User: The target is the arginine repressor from Enterobacterales, possibly just one domain of it: MPTTTSPLKNLVLDVDHNDAVVVIHTSPGAAQLIARLLDSLGKSQGILGTIAGDDTIFVTPVQRLYRSEAA

The starting binder is a nanobody: QVQLQESGGGLVQAGGSLRLSCKASGIKLDKSTMTWYRQAPGKERELVALIYPNNTNLTVDSVKGRFTISRDNVQNTVYLEMNNLKPEDTAVYYCNALDLETIESYWGQGTQVTVSS

The predicted pose of the binder on its target:
Amino acid sequence: MPTTTSPLKNLVLDVDHNDAVVVIHTSPGAAQLIARLLDSLGKSQGILGTIAGDDTIFVTPVQRLYRSEAA
Amino acid sequence: QVQLQESGGGLVQAGGSLRLSCKASGIKLDKSTMTWYRQAPGKERELVALIYPNNTNLTVDSVKGRFTISRDNVQNTVYLEMNNLKPEDTAVYYCNALDLETIESYWGQGTQVTVSS
């Protein structure tokens, strides 16, 4: 069974954003690891929220955007 | 080769205002989460404010309504506008950058803010 290790310095392929979200593209299979590293490095009381799939991470504030309220 | 340089600190009376600057080189501000922290003598360093690449920003409750974080991508500089300063805001203020492309974190040297009563 081949085990392929991507070059560690290139796990993030692209960072993009719009008014609502920041999107990080990663090597396939790397998104959850990188999201955990981001949580550890940007650790603070809920100031960095991530949602990770296989190769994509959405980064958004975890609190206090008023449009996330039911109003 | 990433460098962050804070400036703009100083001595100010309670109720006064200061604007801190964090000039960055070797990093892209629109690809980084930029954060201001502060540390008073004998206390742990604490988060003050942060700004995401898309300009969404947050401040902690203790400074909400008094401090504002902003970014100027042309000058590659992040600011912390501090108003209605109180003696408990006295601390060394540090700029931090989390480069989202490299997953690396960088710190400036700090700038002292002293608020007299």

Where do they meet?

Advisor: The structures and outcomes discussed here all come from computer prediction, not measurement. Numbering runs sequentially along each chain, without an antibody scheme. The binder's CDR1 loop hydrogen-bonds to target Val15 and His17. CDR2 lies across target His17 to Val22, Ile47 and Val59 to Pro61, while CDR3 covers a hydrophobic patch including target Val12, Val15, Ile24, Ile34 and Leu38. Each candidate mutates the best binder so far, the incumbent, and is compared with it.

User: How does L50M fare? Binder Leu50 rests against target Ile47.

Advisor: The modelled interaction is about the same, so the incumbent stays. The candidate cannot be placed reliably, but one flexible hydrophobic side chain may simply stand in for another.

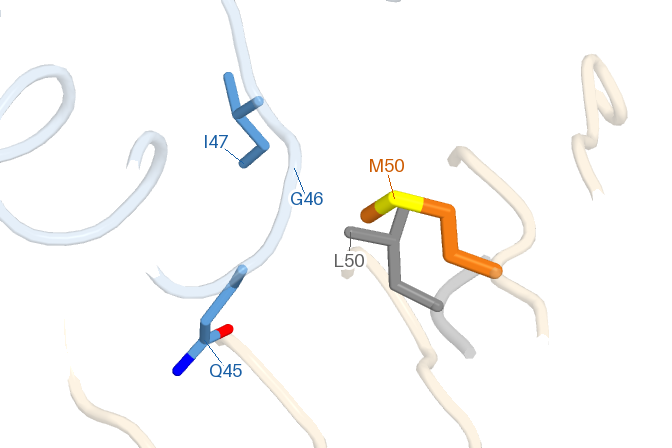
L50M beside target Gln45, Gly46 and Ile47, with the old side chain gray, the new one orange and target residues blue. The close-ups each come from a single predicted structure, whose polar contacts are dashed; only those that persist from model to model count as bonds in the text.

User: And N54Y? Binder Asn54 touches target His17 and Val22 and hydrogen-bonds to the backbone of Asn18 and Asp19.

Advisor: The modelled interaction gets weaker, and no trustworthy pose emerges. Tyrosine may sacrifice those hydrogen bonds without fitting its long, hydroxyl-tipped ring into the target loop.

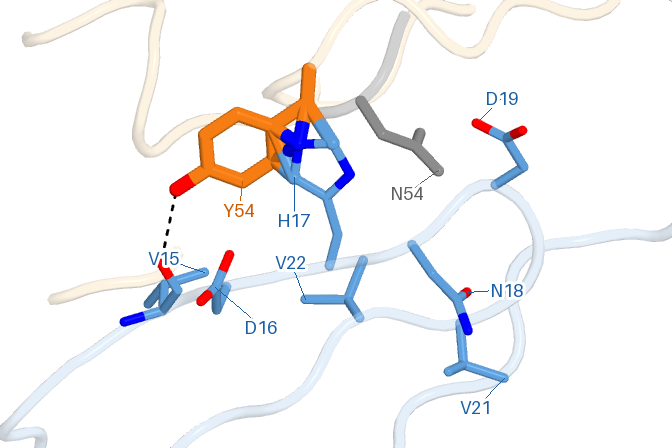
N54Y near target His17, Asn18, Asp19 and Val22.

User: What about Y52A+T59M? Binder Tyr52 hydrogen-bonds to the target's Ile47 backbone and lies against Leu48 and Val59 to Pro61. Binder Thr59 has no stable contact.

Advisor: The modelled interface deteriorates, leaving the new contacts uncertain. Removing a large, well-packed ring is the likelier cause, though the mutations are not separated.

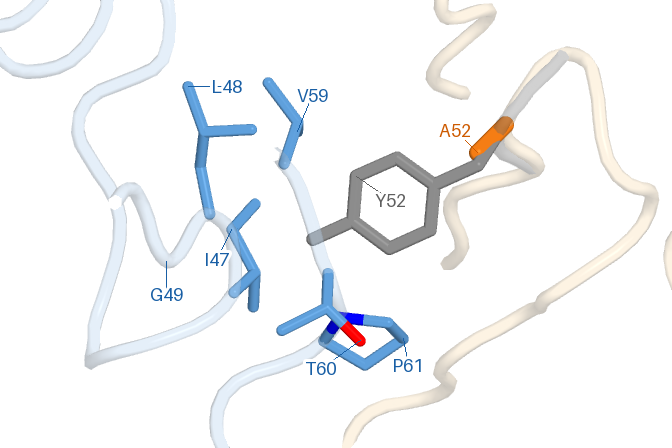
Y52A overlaid on the incumbent's pose, near target Ile47 and Val59 to Pro61.

User: Take P53W+E101V. Binder Pro53 sits against target His17 and Val22, and binder Glu101 against target Val15.

Advisor: This pair weakens the modelled interaction and yields no dependable pose. Tryptophan could crowd the site or reshape the turn that proline holds, but valine may contribute too.

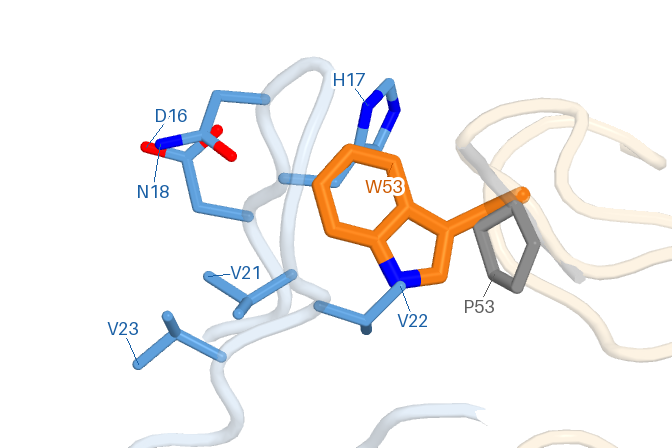
P53W overlaid on the incumbent's pose, near target His17 and Val22.

User: What happens with Y52F+T56V+L98N? Binder Tyr52 bonds to the target's Ile47 backbone, binder Thr56 touches target Pro61, and binder Leu98 grazes target Leu38 and Leu41.

Advisor: The modelled interface deteriorates, and its geometry is unclear. Losing the tyrosine hydroxyl and putting a polar amide beside the target's leucines are both plausible costs.

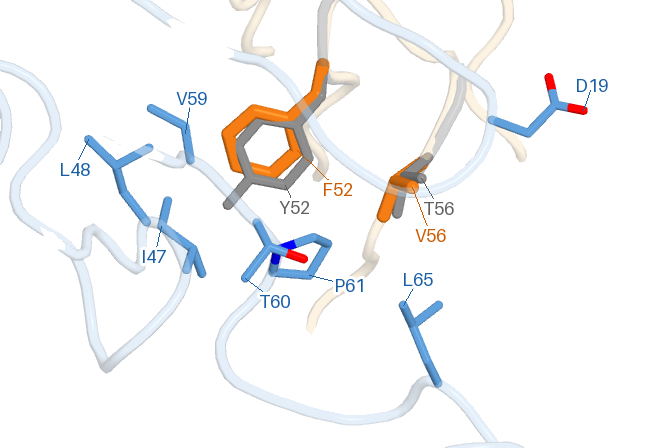
Y52F+T56V overlaid on the incumbent's pose, near target Ile47 and Pro61.

User: And L50F+L58V+T59Y? Binder Leu50 and Leu58 touch target Ile47 and Pro61 respectively, while binder Thr59 has no regular partner.

Advisor: The modelled interaction is essentially unchanged, so none is kept. Binder Phe50 meets target Gly46, Val62 and Leu65, binder Val58 lines target Val62 to Leu65, and binder Tyr59 brushes target Leu65. Binder Tyr52 and Asn54 lose some packing, which may offset the gains.

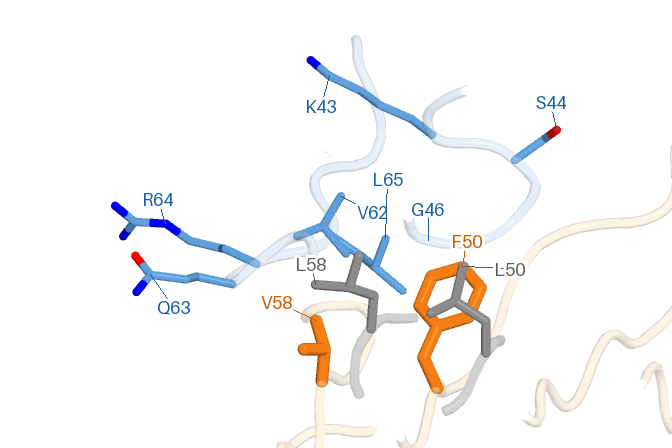
L50F+L58V near target Gly46 and Val62 to Leu65.

User: Consider T56D+N57S+I103L. Binder Thr56 touches target Pro61, binder Asn57 has no lasting contact, and binder Ile103 nestles among target Val12, Ile34 and Leu38.

Advisor: The result is a weaker modelled interaction with no reliable placement. A charge beside the target's nonpolar Pro61 may be unfavorable, but no single mutation can be blamed.

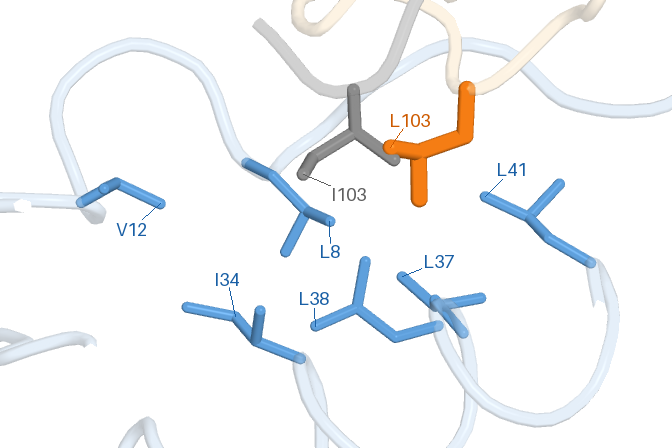
I103L among target Val12, Ile34, Leu37 and Leu38.

User: How about D30E+L58V? The backbone of binder Asp30 hydrogen-bonds to target His17, and binder Leu58 leans on target Pro61.

Advisor: The modelled interface holds about level, and the incumbent stays. Binder Glu30 has no persistent contact, while binder Val58 touches target Pro61 and Leu65, and binder Ile103 gains target Leu37. These shifts may cancel out.

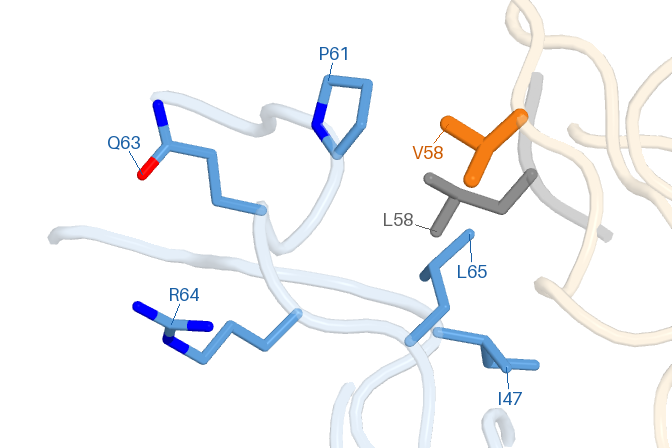
L58V near target Pro61 and Leu65.

User: What of Y52H+L98D+E101D? Binder Tyr52 spans target Ile47 and Pro61, binder Leu98 skims target Leu38 and Leu41, and binder Glu101 touches target Val15.

Advisor: The modelled interaction gets weaker, with contacts too uncertain to describe. A smaller ring and a new carboxylate probably suit these largely nonpolar surfaces poorly.

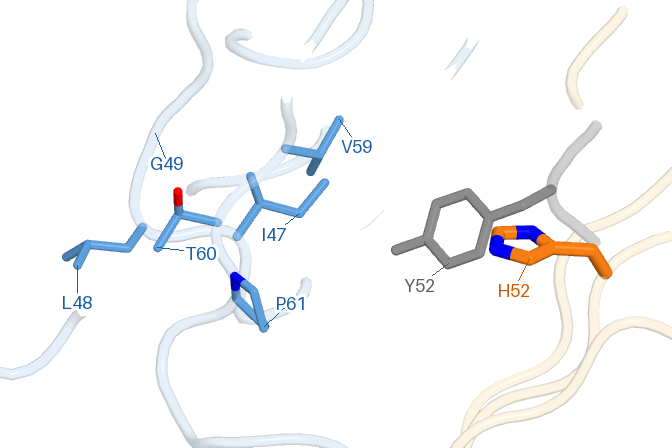
Y52H near target Ile47 and Val59 to Pro61.

User: And L98E alone, replacing the leucine that grazes target Leu38 and Leu41?

Advisor: The modelled interface deteriorates. No pose is dependable, but asparagine, aspartate and glutamate here all appear in losing candidates, suggesting that this position prefers a nonpolar side chain.

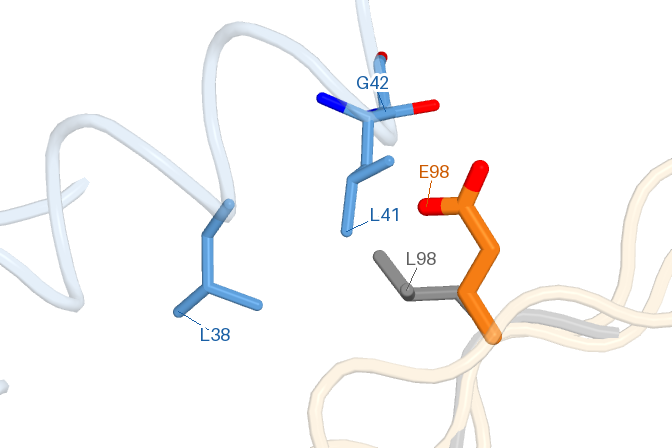
L98E overlaid on the incumbent's pose, near target Leu38 and Leu41.

User: What does K31M+L58F do? Binder Lys31 touches target Val15 and hydrogen-bonds to its backbone, while binder Leu58 meets target Pro61.

Advisor: It weakens the modelled interaction and leaves the pose in doubt. Methionine lacks lysine's hydrogen-bonding amine, and phenylalanine may be too bulky. Either could matter.

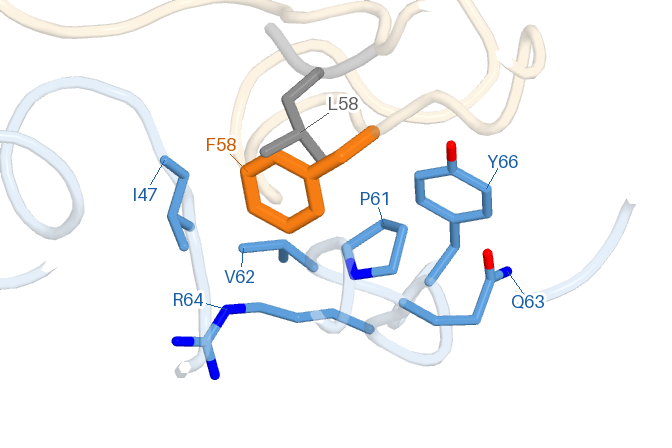
L58F near target Pro61 to Arg64.

User: And Y52M+I103Y? Binder Tyr52 lies by target Ile47 and Pro61, and binder Ile103 against target Val12, Ile34 and Leu38.

Advisor: The modelled interface deteriorates, with no clear arrangement. The cause may be the ring lost at 52, the bulk added at 103, or both. The starting design remains the incumbent.

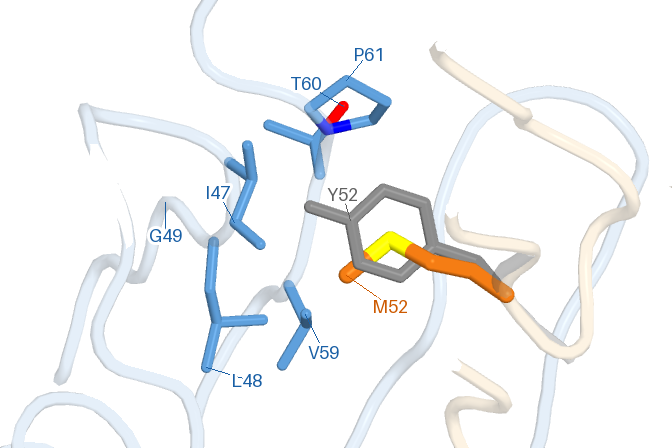
Y52M overlaid on the incumbent's pose, near target Ile47 and Pro61.

User: Take T35F+N54F+L58V. Binder Thr35 has no stable contact, binder Asn54 bonds to the backbone of target Asn18 and Asp19, and binder Leu58 touches target Pro61.

Advisor: The modelled interaction gets stronger, making this the incumbent. Binder Phe35 reaches target Gln45, binder Phe54 covers target His17 to Val22 and Pro61, and binder Val58 lines target Val62 to Leu65. Earlier candidates containing L58V are neutral, so the phenylalanines are likelier contributors, although neither is isolated. Lacking tyrosine's hydroxyl may help Phe54 fit the loop.

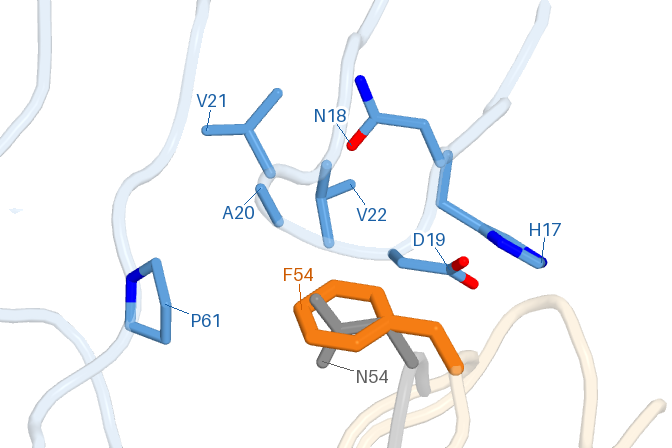
N54F beside target His17 to Val22 and Pro61.

User: How does K31I+L100V fare? Binder Lys31 bonds to the target's Val15 backbone, and binder Leu100 now touches target Val15 and Val22.

Advisor: The modelled interaction becomes far weaker, and no credible pose appears. Isoleucine cannot replace lysine's side-chain hydrogen bond, and valine may fall short of the hydrophobic patch, but their shares are unknown.

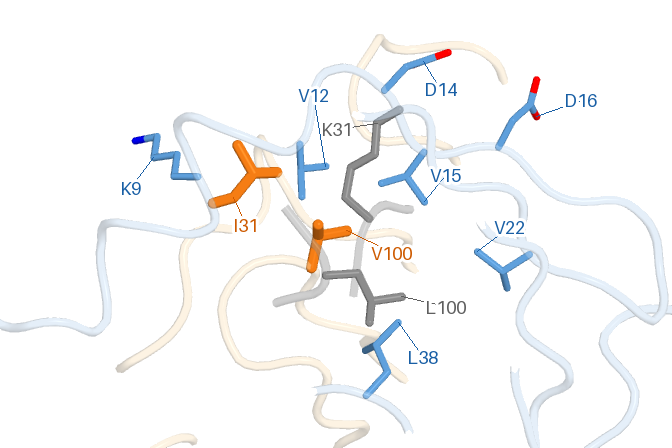
K31I+L100V near target Asp14, Val15 and Val22.

User: And T59I+E101L? Binder Thr59 now brushes target Leu65, and binder Glu101 rests on target Val15.

Advisor: The modelled interface improves, and both mutations carry forward. Binder Leu101 meets target Asp14 and Val15, while binder Ile59 has no consistent contact. Removing a negative charge near the target's Asp14 may help, although Ile59 could act indirectly.

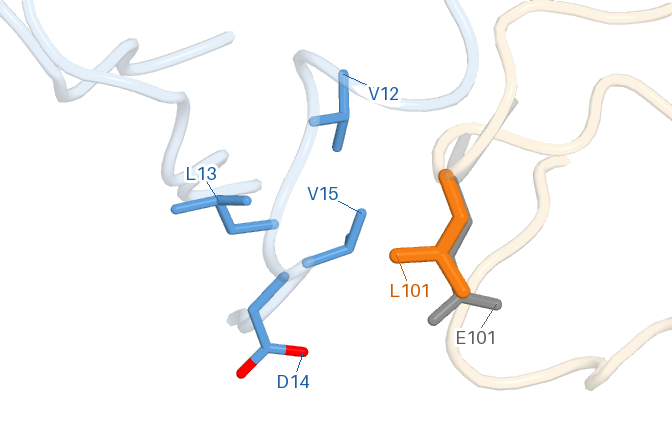
E101L beside target Asp14 and Val15.

User: What about L100F? In this incumbent, binder Leu100 touches only target Val15.

Advisor: The modelled interaction gets much stronger, and this candidate takes over. Binder Phe100 reaches target Val15, Val22, Ile24 and Leu38, and binder Phe54 regains a contact with target Pro61. This gain belongs to a single mutation, whose larger ring probably fills hydrophobic space between the target's strands and helix.

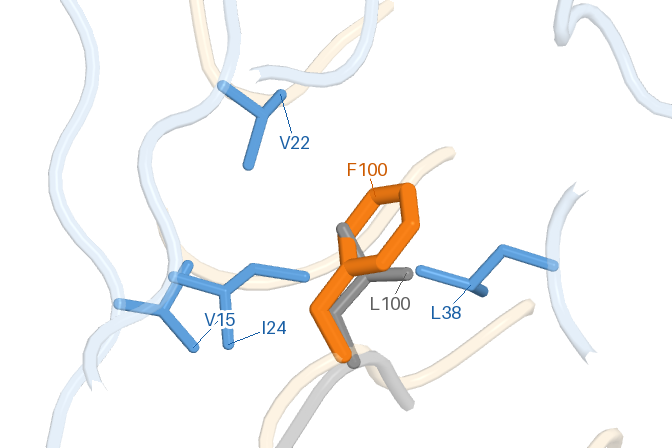
L100F among target Val15, Val22, Ile24 and Leu38.

User: Consider F54G+N96R. Binder Phe54 covers target His17 to Val22 and Pro61, and binder Asn96 just reaches target Gln45.

Advisor: The modelled interface deteriorates sharply. Binder Arg96 hydrogen-bonds to target Gln45, but binder Gly54 only skims target His17, and binder Asp30 loses its bond to that histidine. The new polar contact apparently cannot repay the ring's lost packing.

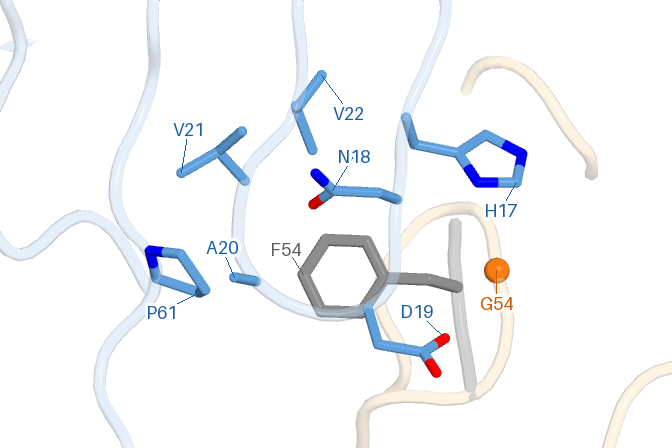
F54G beside target His17 to Val22 and Pro61.

User: And F54H+L101Y+I103L? Binder Phe54 covers that same loop, binder Leu101 touches target Asp14 and Val15, and binder Ile103 meets target Val12, Ile34 and Leu38.

Advisor: A far weaker modelled interaction results, so the incumbent stays. Without a reliable pose, the smaller, more polar histidine is only a suspect, as is the bulky tyrosine.

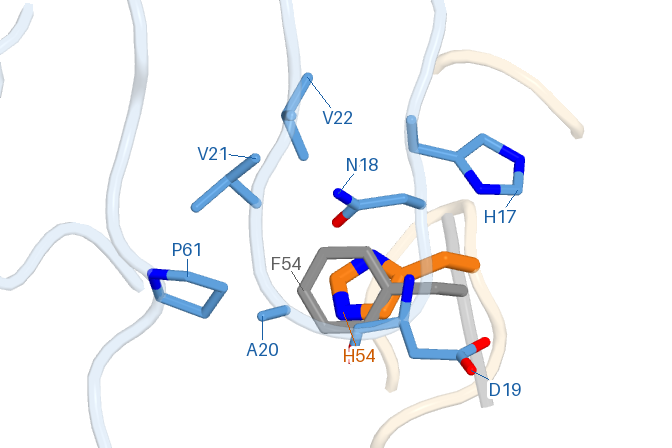
F54H beside target His17 to Val22 and Pro61.

User: What happens with Y52W+I103L? Binder Tyr52 now touches target Gly46 and Pro61 and bonds to the backbone of Gly46 and Val62. Binder Ile103 still meets target Val12, Ile34 and Leu38.

Advisor: The modelled interface improves, and both are kept. Binder Trp52 retains the bond to target Gly46 and spreads over target Val22, Gly46, Ile47 and Val59 to Pro61. Binder Leu103 touches target Leu8, Val12, Ile34 and Leu37. Tryptophan plausibly helps by offering a broader ring that still donates a hydrogen bond. I103L also appears in losing candidates, so its own effect is unresolved.

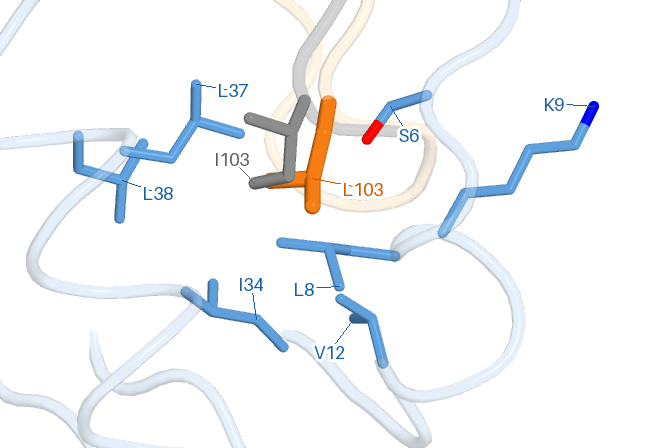
I103L among target Leu8, Val12, Ile34 and Leu37.

User: Which design is best overall?

Advisor: The incumbent carrying T35F+Y52W+N54F+L58V+T59I+L100F+E101L+I103L has a confidently predicted interface and a far stronger modelled interaction than the start. Its sequence is: QVQLQESGGGLVQAGGSLRLSCKASGIKLDKSTMFWYRQAPGKERELVALIWPFNTNVIVDSVKGRFTISRDNVQNTVYLEMNNLKPEDTAVYYCNALDFLTLESYWGQGTQVTVSS

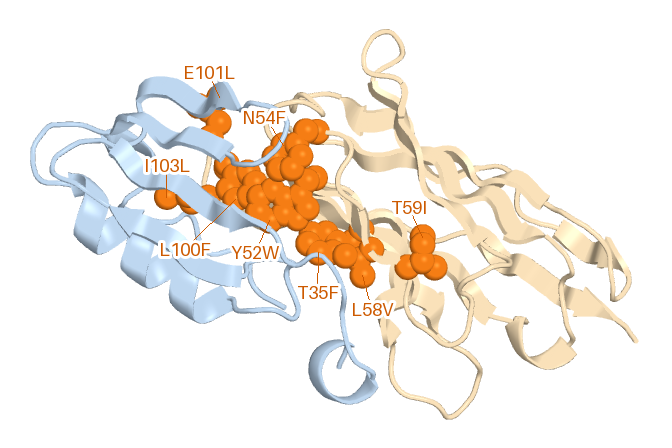
The final complex, with the target pale blue, the binder pale orange and side chains that differ from the start as orange spheres.

User: What does this target want from a binder?

Advisor: The predictions favor large aromatic side chains at three binder positions. Phe100, in the patch formed by target Val15, Val22, Ile24 and Leu38, has the cleanest evidence. Phe54 along the target's His17 to Val22 stretch and Trp52 near target Gly46 and Pro61 draw their support from combined mutations.

Around them, the predictions favor nonpolar binder residues: Phe35, Pro53, Val58 and leucines at 98, 101 and 103. They also support keeping binder Lys31, which in the final model bonds to the target's Val15 backbone and forms a salt bridge with target Asp14.

They disfavor polar or acidic residues at binder position 98, smaller side chains at 52 or 100, and glycine, histidine or tyrosine at 54. Of these warnings, only L98E and N54Y rest on single mutations.